The starting design was a 94-residue helical minibinder that rested mainly by its second helix against the target, a putative transcriptional regulator. Every structure and outcome described here reflects how a predictive model saw the interface, and none comes from an experiment.

Target sequence: MNNTIREIIKNKNLKTIEVIRKVGVAKSYFYDVMNGASIPSLQIARRISDELEVPLDELFPEETFETRN

Starting binder: SSQIRRLERLLTRMLARSAASGDPIDAEDDANEIDYQAERFARENGVELPPEEEGDEEEAAAQFPTEEARRAYRRLRRAARRLRRLARRYRRQQ

Here is the predicted structure of the unmutated complex.
């Protein structure tokens, strides 16, 4: 799945391991998301958006997260 | 295989970026991602890696099913070591 997480982390010169810690997910899960092997839930996607200070539609331009009922 | 070619392209890009940046944070971050890629590659090939990094690289590589996969695994491990050496060098320059 296409996302911009790695590019944003690099452009902002962040440590991926610190982003993972602050988002509060397992390390392997975060790398799976970053590499496009998993699509995160809206809750996790929003946490990543908040931590990176980047809008959700910029992080996941091809994904439309369905709102919960 | 396509997964090996993807990993080789990723490594080439990461090493070039770290060499151009001279940034120890970037180099260490790339080394950590390569560790993840090595772990993922092992899982995809049915290889169990030691829980700590102290495992013999050659013993782990021997578990891979093809020579191509063994070479790819060794290359991932060498790239992570190189990136960490670069990070230490960059830190000394600051």
């Amino acid at each position: 799945m296409n996302n911009t997480i790695r590019e944003i982390i690099k452009n902002k010169n962040l440590k991926t391991i610190e982003v993972i810690r602050k988002v509060g997910v397992a390390k392997s899960y975060f790398y799976d998301v970053m590499n496009g092997a998993s699509i995160p839930s809206l809750q996790i996607a929003r946490r990543i958006s908040d931590e990176l200070e980047v809008p959700l539609d910029e992080l996941f331009p091809e994904e439309t997260f369905e709102t919960r009922n | 295989s396509s997964q090996i070619r993807r990993l080789e392209r990723l490594l080439t890009r990461m090493l070039a970026r770290s060499a151009a940046s001279g940034d120890p944070i970037d180099a260490e971050d790339d080394a950590n991602e390569i560790d993840y890629q090595a772990e993922r590659f092992a899982r995809e090939n049915g290889v169990e890696l030691p829980p700590e990094e102290e495992g013999d690289e050659e013993e782990a590589a021997a578990q891979f099913p093809t020579e191509e996969a063994r070479r790819a695994y060794r290359r991932l491990r060498r790239a992570a070591r190189r990136l960490r050496r670069l990070a230490r060098r960059y830190r000394r320059q600051q």

An acidic stretch of binder helix 2 faced basic residues on the target. Binder D26, D29 and D30 formed salt bridges with target K10, while binder E33 paired with target R6 and lay against target Y31. Binder D29 also nestled against target K15 and T16, hydrogen bonding to the side chain and backbone of T16. Farther along, binder Y36 leaned on target Y31 and hydrogen bonded to target D32, and binder Q37 hydrogen bonded to target N35. From helix 1, binder R17 touched target K10. All changes below were made in the binder, and this design served as the first lead.

Round 1 introduced R40E in helix 2, which was strongly disfavored by the calculation. The arginine had only grazed target N35 and A37, yet with glutamate the model could not place the binder reliably. Such light contacts do not explain the loss, but target D32 lay nearby and may have repelled a negative charge here.

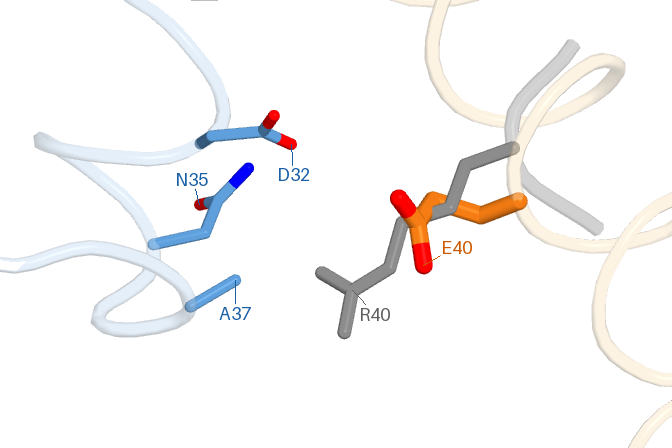
R40E beside target D32, N35 and A37, with the old side chain in gray, the new one in orange and target residues in blue. Here and below, any dashes link polar atoms that lie close in one sampled model; some don't hold up in repeat predictions, and the text doesn't count them.

Round 2 combined A79G+Q93L and was superior by the score, making it the current lead. Both positions lay in helix 4, and neither held a lasting contact with the target before or after. The differences appeared elsewhere. Binder I25 settled against target N13, binder D26 traded its salt bridge with target K10 for a backbone hydrogen bond, and binder R17 came near the like-charged target R6. The hydrogen bonds from binder Y36 and Q37 were lost. Any benefit was presumably indirect, and the contacts did not reveal its source.

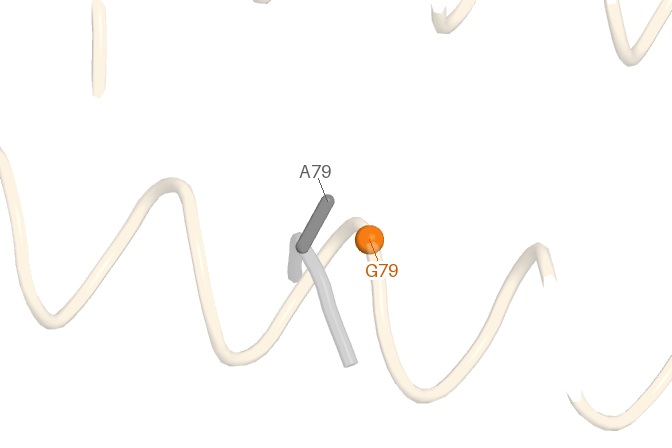
The site of A79G, with no target residue close enough to be drawn.

In round 3, I25T was predicted to be highly deleterious. The isoleucine, early in helix 2, had rested on target N13, and the threonine variant had no dependable placement. Threonine is also branched, but smaller and more polar. This particular lead may have been sensitive to a small loss of packing, although that was a thin explanation for so large an effect.

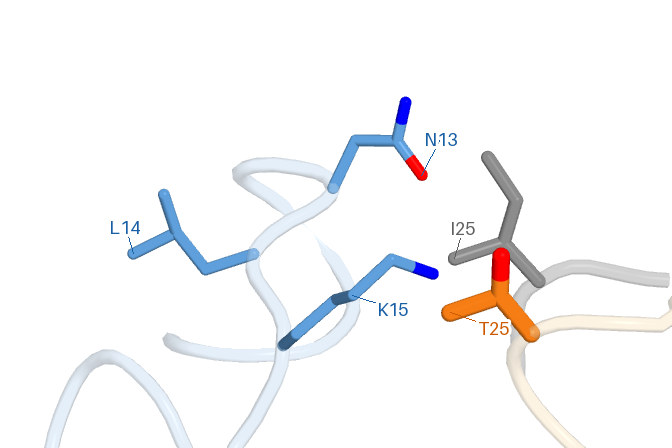
I25T with target N13, L14 and K15.

Round 4 tested I25A+D29A, and the pair was predicted to bind far worse. The alanines removed the side chain lying on target N13 and the carboxylate that engaged target K10 and T16. No convincing complex emerged, and the loss could not be divided between the changes.

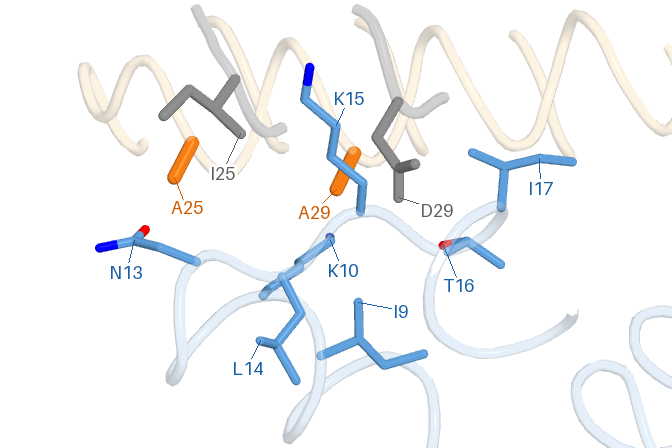
I25A+D29A with target residues including K10, N13, K15 and T16.

Round 5 made D29A alone, which was inferior by the score. The aspartate had formed a salt bridge with target K10, fitted against K15 and T16, and hydrogen bonded to T16. Alanine kept no regular contact, and the binder adopted a different pose. A carboxylate is a good acceptor for backbone amides and hydroxyl groups, so D29 probably helped fix the binder's position on the target.

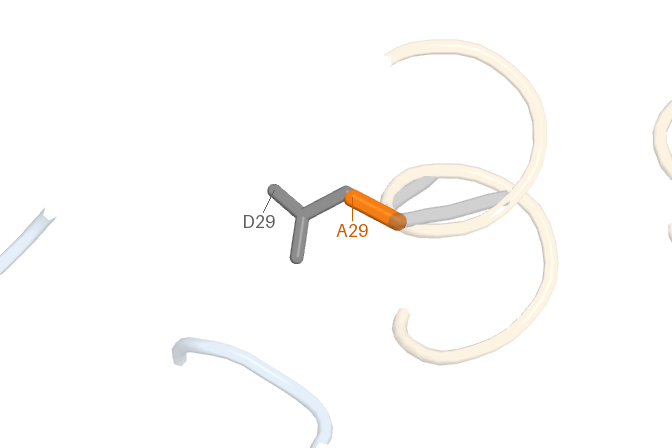
D29A with the old binder laid onto the new pose, where no target residue is close enough to be drawn.

For round 6, D23P+I25F was computed to be unfavorable. Binder D23, in the loop before helix 2, had brushed target N13, and I25 had rested on it. Neither proline nor phenylalanine stayed in touch with the target. The pose shifted, with binder D26 leaving target K10 to pair with K15 and binder Y36 regaining its hydrogen bond to target D32. Either a stiffer loop or a bulky ring could have displaced this end of the helix.

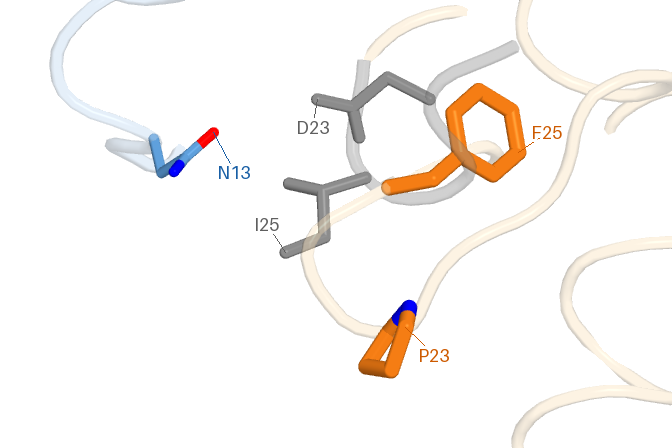
D23P+I25F near target N13.

Round 7 brought R17E+N32D, which was favored by the calculation and became the current lead. Binder R17 had sat near target R6 and K10, all positively charged, whereas the glutamate lightly touched K10. At binder position 32, asparagine had made no lasting contact, and aspartate just reached target K15 and Y31. Target K10 lost its backbone hydrogen bond with binder D26 and its salt bridge with binder D29. A better charge match to this basic surface was a plausible explanation, though neither change was tested alone.

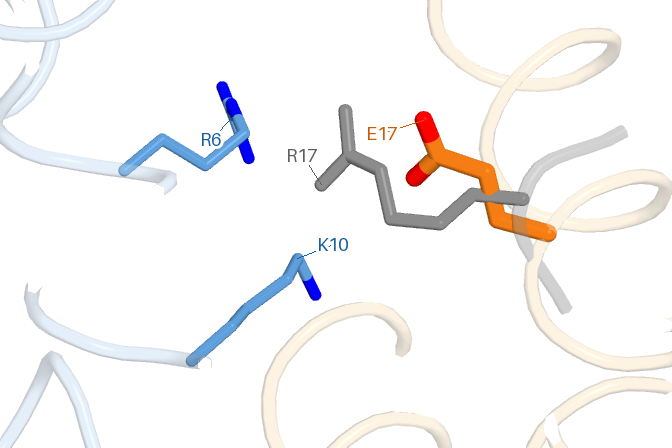
R17E with target R6 and K10.

The change in round 8 was D26Q, and it was predicted to bind worse. Glutamine lay against target K10 much as aspartate had, and binder E17 even gained a salt bridge with that lysine. The contacts therefore did not account for the decline.

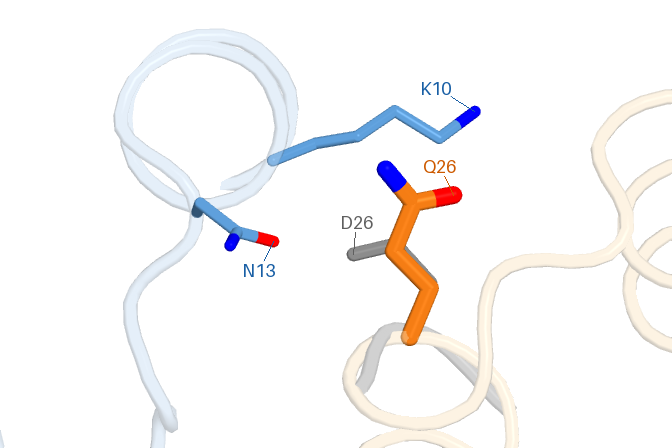
D26Q with target K10 and N13.

Round 9 paired L10Y+D32E, which was disfavored by the calculation. In helix 1, tyrosine skimmed target R6 and N35 just as leucine had. At binder position 32, glutamate kept the faint contacts with target K15 and Y31 and extended to I17. The larger side chains added no firm interaction, but the reason for the loss was unclear.

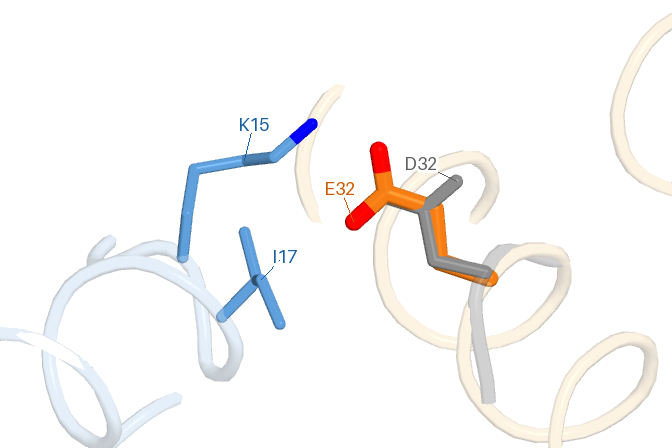
D32E with target K15 and I17.

In round 10, R6F was predicted to be beneficial and was carried into the current lead. Binder R6, in helix 1, had made no persistent contact, while phenylalanine settled against target N35. An aromatic ring can lie against the flat amide of an asparagine, so the gain probably came from new packing at a previously unused position.

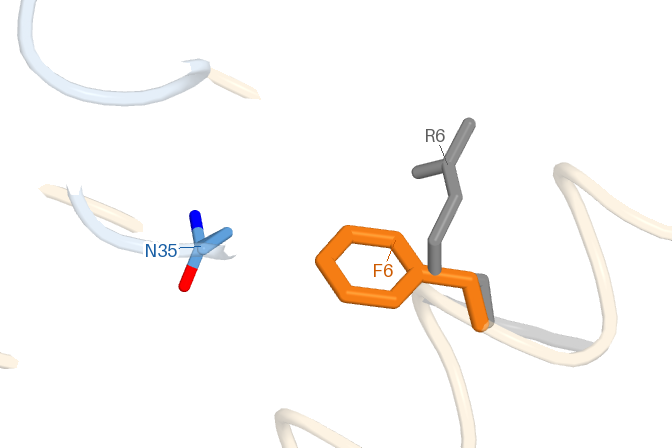
The binder's R6F beside target N35.

Round 11 applied M14A+D23N+D26Q, and the result was superior by the score, so all were kept in the current lead. Binder M14 had grazed target R6, and alanine gave up that contact. Binder N23 hydrogen bonded to target N13, which aspartate had only brushed. Binder Q26 stayed against target K10 and added a hydrogen bond to its backbone. Meanwhile, binder R13 came to rest on target R6, and binder D30 lost a salt bridge with it. Amide side chains can donate hydrogen bonds as well as accept them, which may have suited this spot, but no single change could be credited.

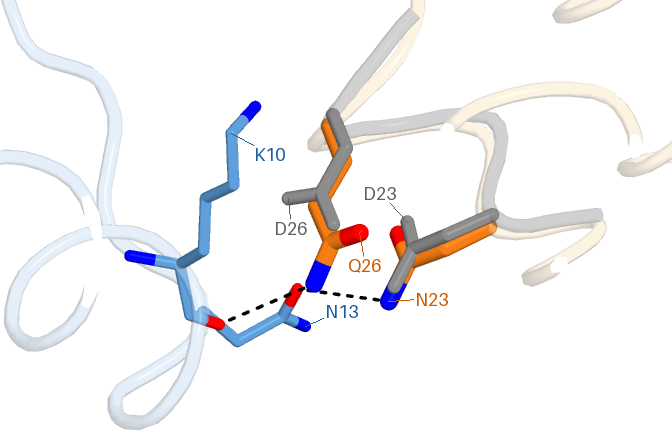
D23N+D26Q with target K10 and N13.

Round 12 returned to I25T, which was predicted to be neutral, and the current lead stood. Isoleucine by now lay against target N13 and K15, and threonine preserved that packing. The contrast with round 3 showed that the effect depended on the rest of the binder. The interactions gained since then may have steadied the pose enough to tolerate a smaller branched residue.

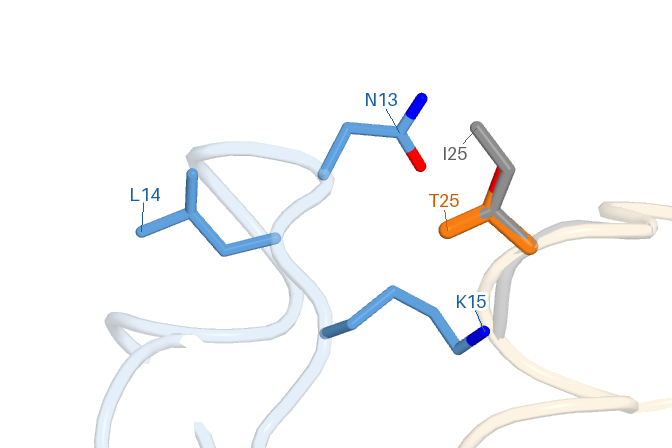
I25T with target N13, L14 and K15.

Round 13 tried I25Y, which was computed to be unfavorable. Tyrosine lost the packing on target K15 and only skimmed N13, and a salt bridge that had developed between binder D32 and target K15 disappeared. Together with the phenylalanine variant of round 6, this suggested that the site accommodated compact branched side chains more readily than rings.

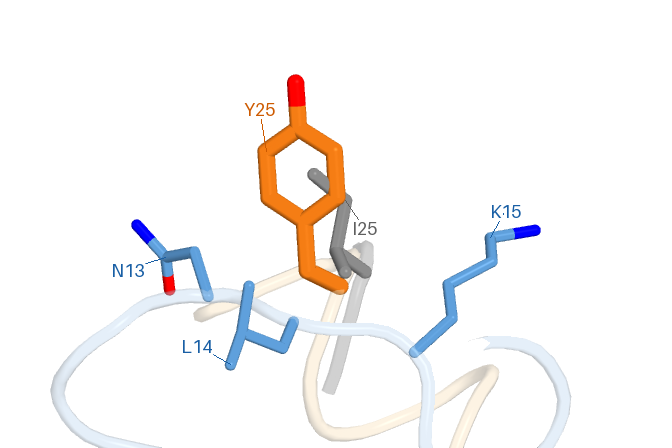
I25Y with target N13, L14 and K15.

In round 14, Q26D left the score essentially unchanged, and the current lead kept its glutamine. Aspartate still lay against target K10 but lacked the hydrogen bond to its backbone. That bond apparently mattered little, so the gain in round 11 more likely came from M14A, D23N or their combination.

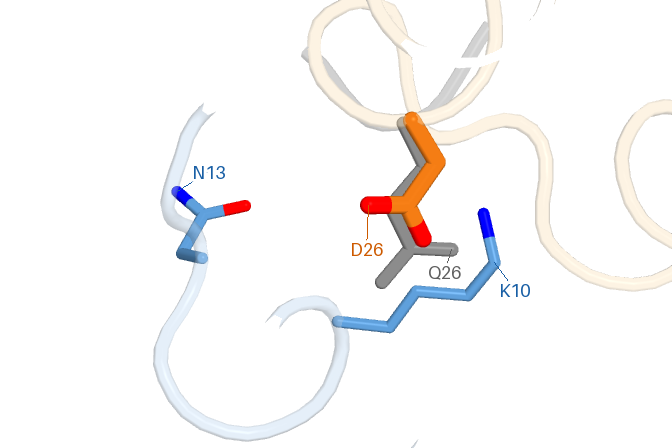
Q26D with target K10 and N13.

Round 15 combined I25E+D29N+Q37N and was predicted to bind much worse. Binder E25 remained on target N13 but lost K15. Binder N29 preserved the packing and hydrogen bonds around target T16 and added a bond to the backbone of L14. Binder N37 lost the glutamine's faint contacts with target Y31 and N35. Binder Q26 switched its hydrogen bonding from target K10 to N13 and the L14 backbone, while the salt bridges from binder D30 to target K10 and binder D32 to target K15 vanished. The new hydrogen bonds apparently could not make up for the lost packing and ion pairs, though the responsible change was not isolated.

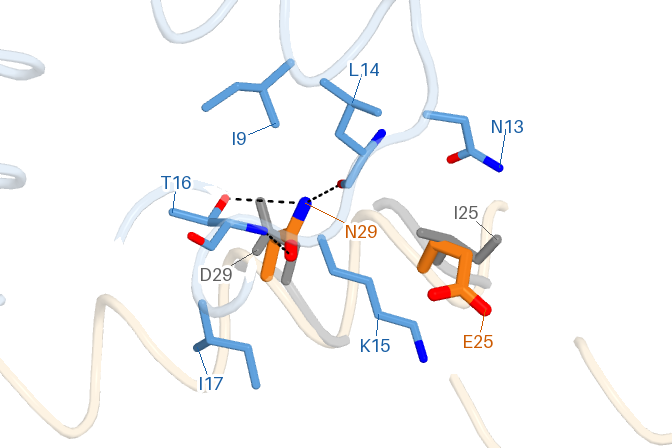
I25E+D29N with target residues including N13, L14, K15 and T16.

With F6Y+I25E+E33L, round 16 was markedly inferior by the score. Binder F6 had rested on target N35, and I25 on N13 and K15. Binder E33 had paired with target R6, lain against Y31 and hydrogen bonded to N35. The variant could not be positioned with confidence. Leucine can form neither a salt bridge nor a side-chain hydrogen bond, which made E33L a reasonable suspect, but I25E had also been part of the large loss in round 15.

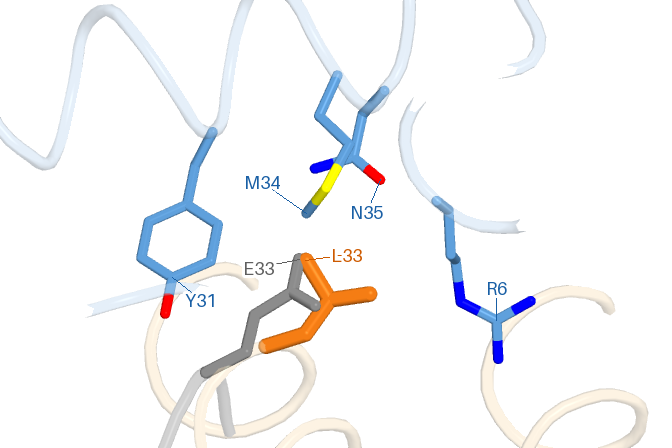
E33L with target R6, Y31, M34 and N35.

Round 17 introduced Q26R+D32P, which was predicted to be severely deleterious. Binder Q26 had lain against target K10 and bonded to its backbone, and binder D32 had paired with target K15. The model found no reliable arrangement for the variant. Arginine would bring positive charge close to K10, while proline would remove the salt bridge and could distort helix 2, so either might have been enough.

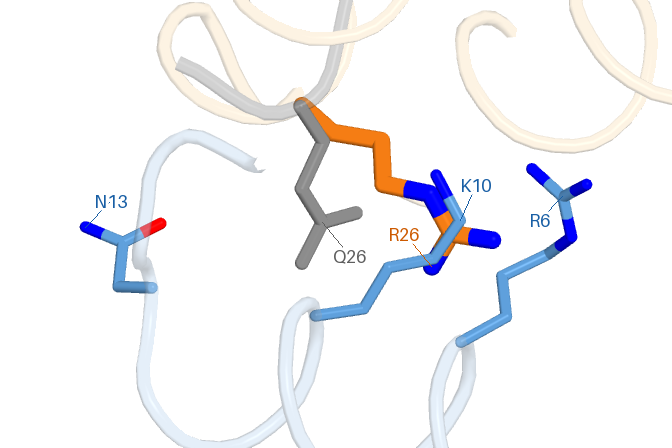
Q26R near target R6, K10 and N13, with the variant laid onto the earlier design's pose.

The best design overall was the lead from round 11, carrying R6F+M14A+R17E+D23N+D26Q+N32D+A79G+Q93L. It was far superior to the start by the score, and its interface was predicted with confidence.

Final binder: SSQIRFLERLLTRALAESAASGNPIQAEDDADEIDYQAERFARENGVELPPEEEGDEEEAAAQFPTEEARRAYRRLRRGARRLRRLARRYRRLQ

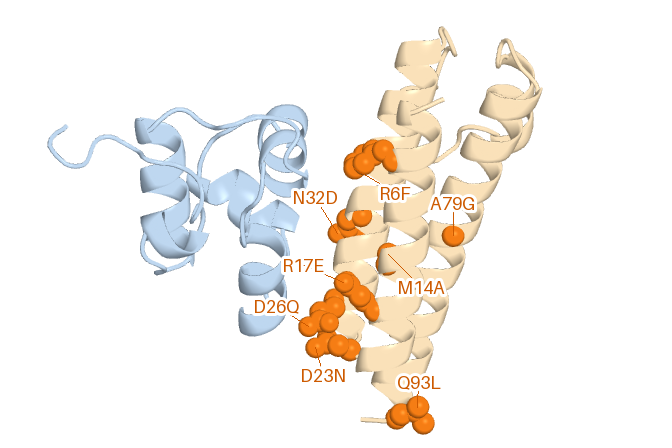
The final complex, with the target in pale blue, the binder in pale orange and the side chains that differ from the start as orange spheres.

The predictions favored a binder that met this target's basic patch with acidic side chains. In the final model, binder E17 and D30 paired with target K10, binder D32 with target K15, and binder E33 with target R6. Binder D29 appeared to hold the pose through hydrogen bonds to target T16. Beside these, the calculations favored a compact branched residue at binder position 25, either isoleucine or, in the later lead, threonine. Binder N23 offered a hydrogen bond to target N13, and position 26 accepted glutamine or aspartate in the final design.

At the other end of the interface, the predictions favored phenylalanine at binder position 6 against target N35. Binder Y36, which was never varied, covered target K27, S28 and Y31, and binder R40 formed a salt bridge with target D32. The calculations argued against an acid at binder position 40, alanine at 29 and an aromatic ring at 25. On the weaker evidence of combined changes, they also discouraged glutamate at 25, arginine at 26, proline at 32 and leucine at 33.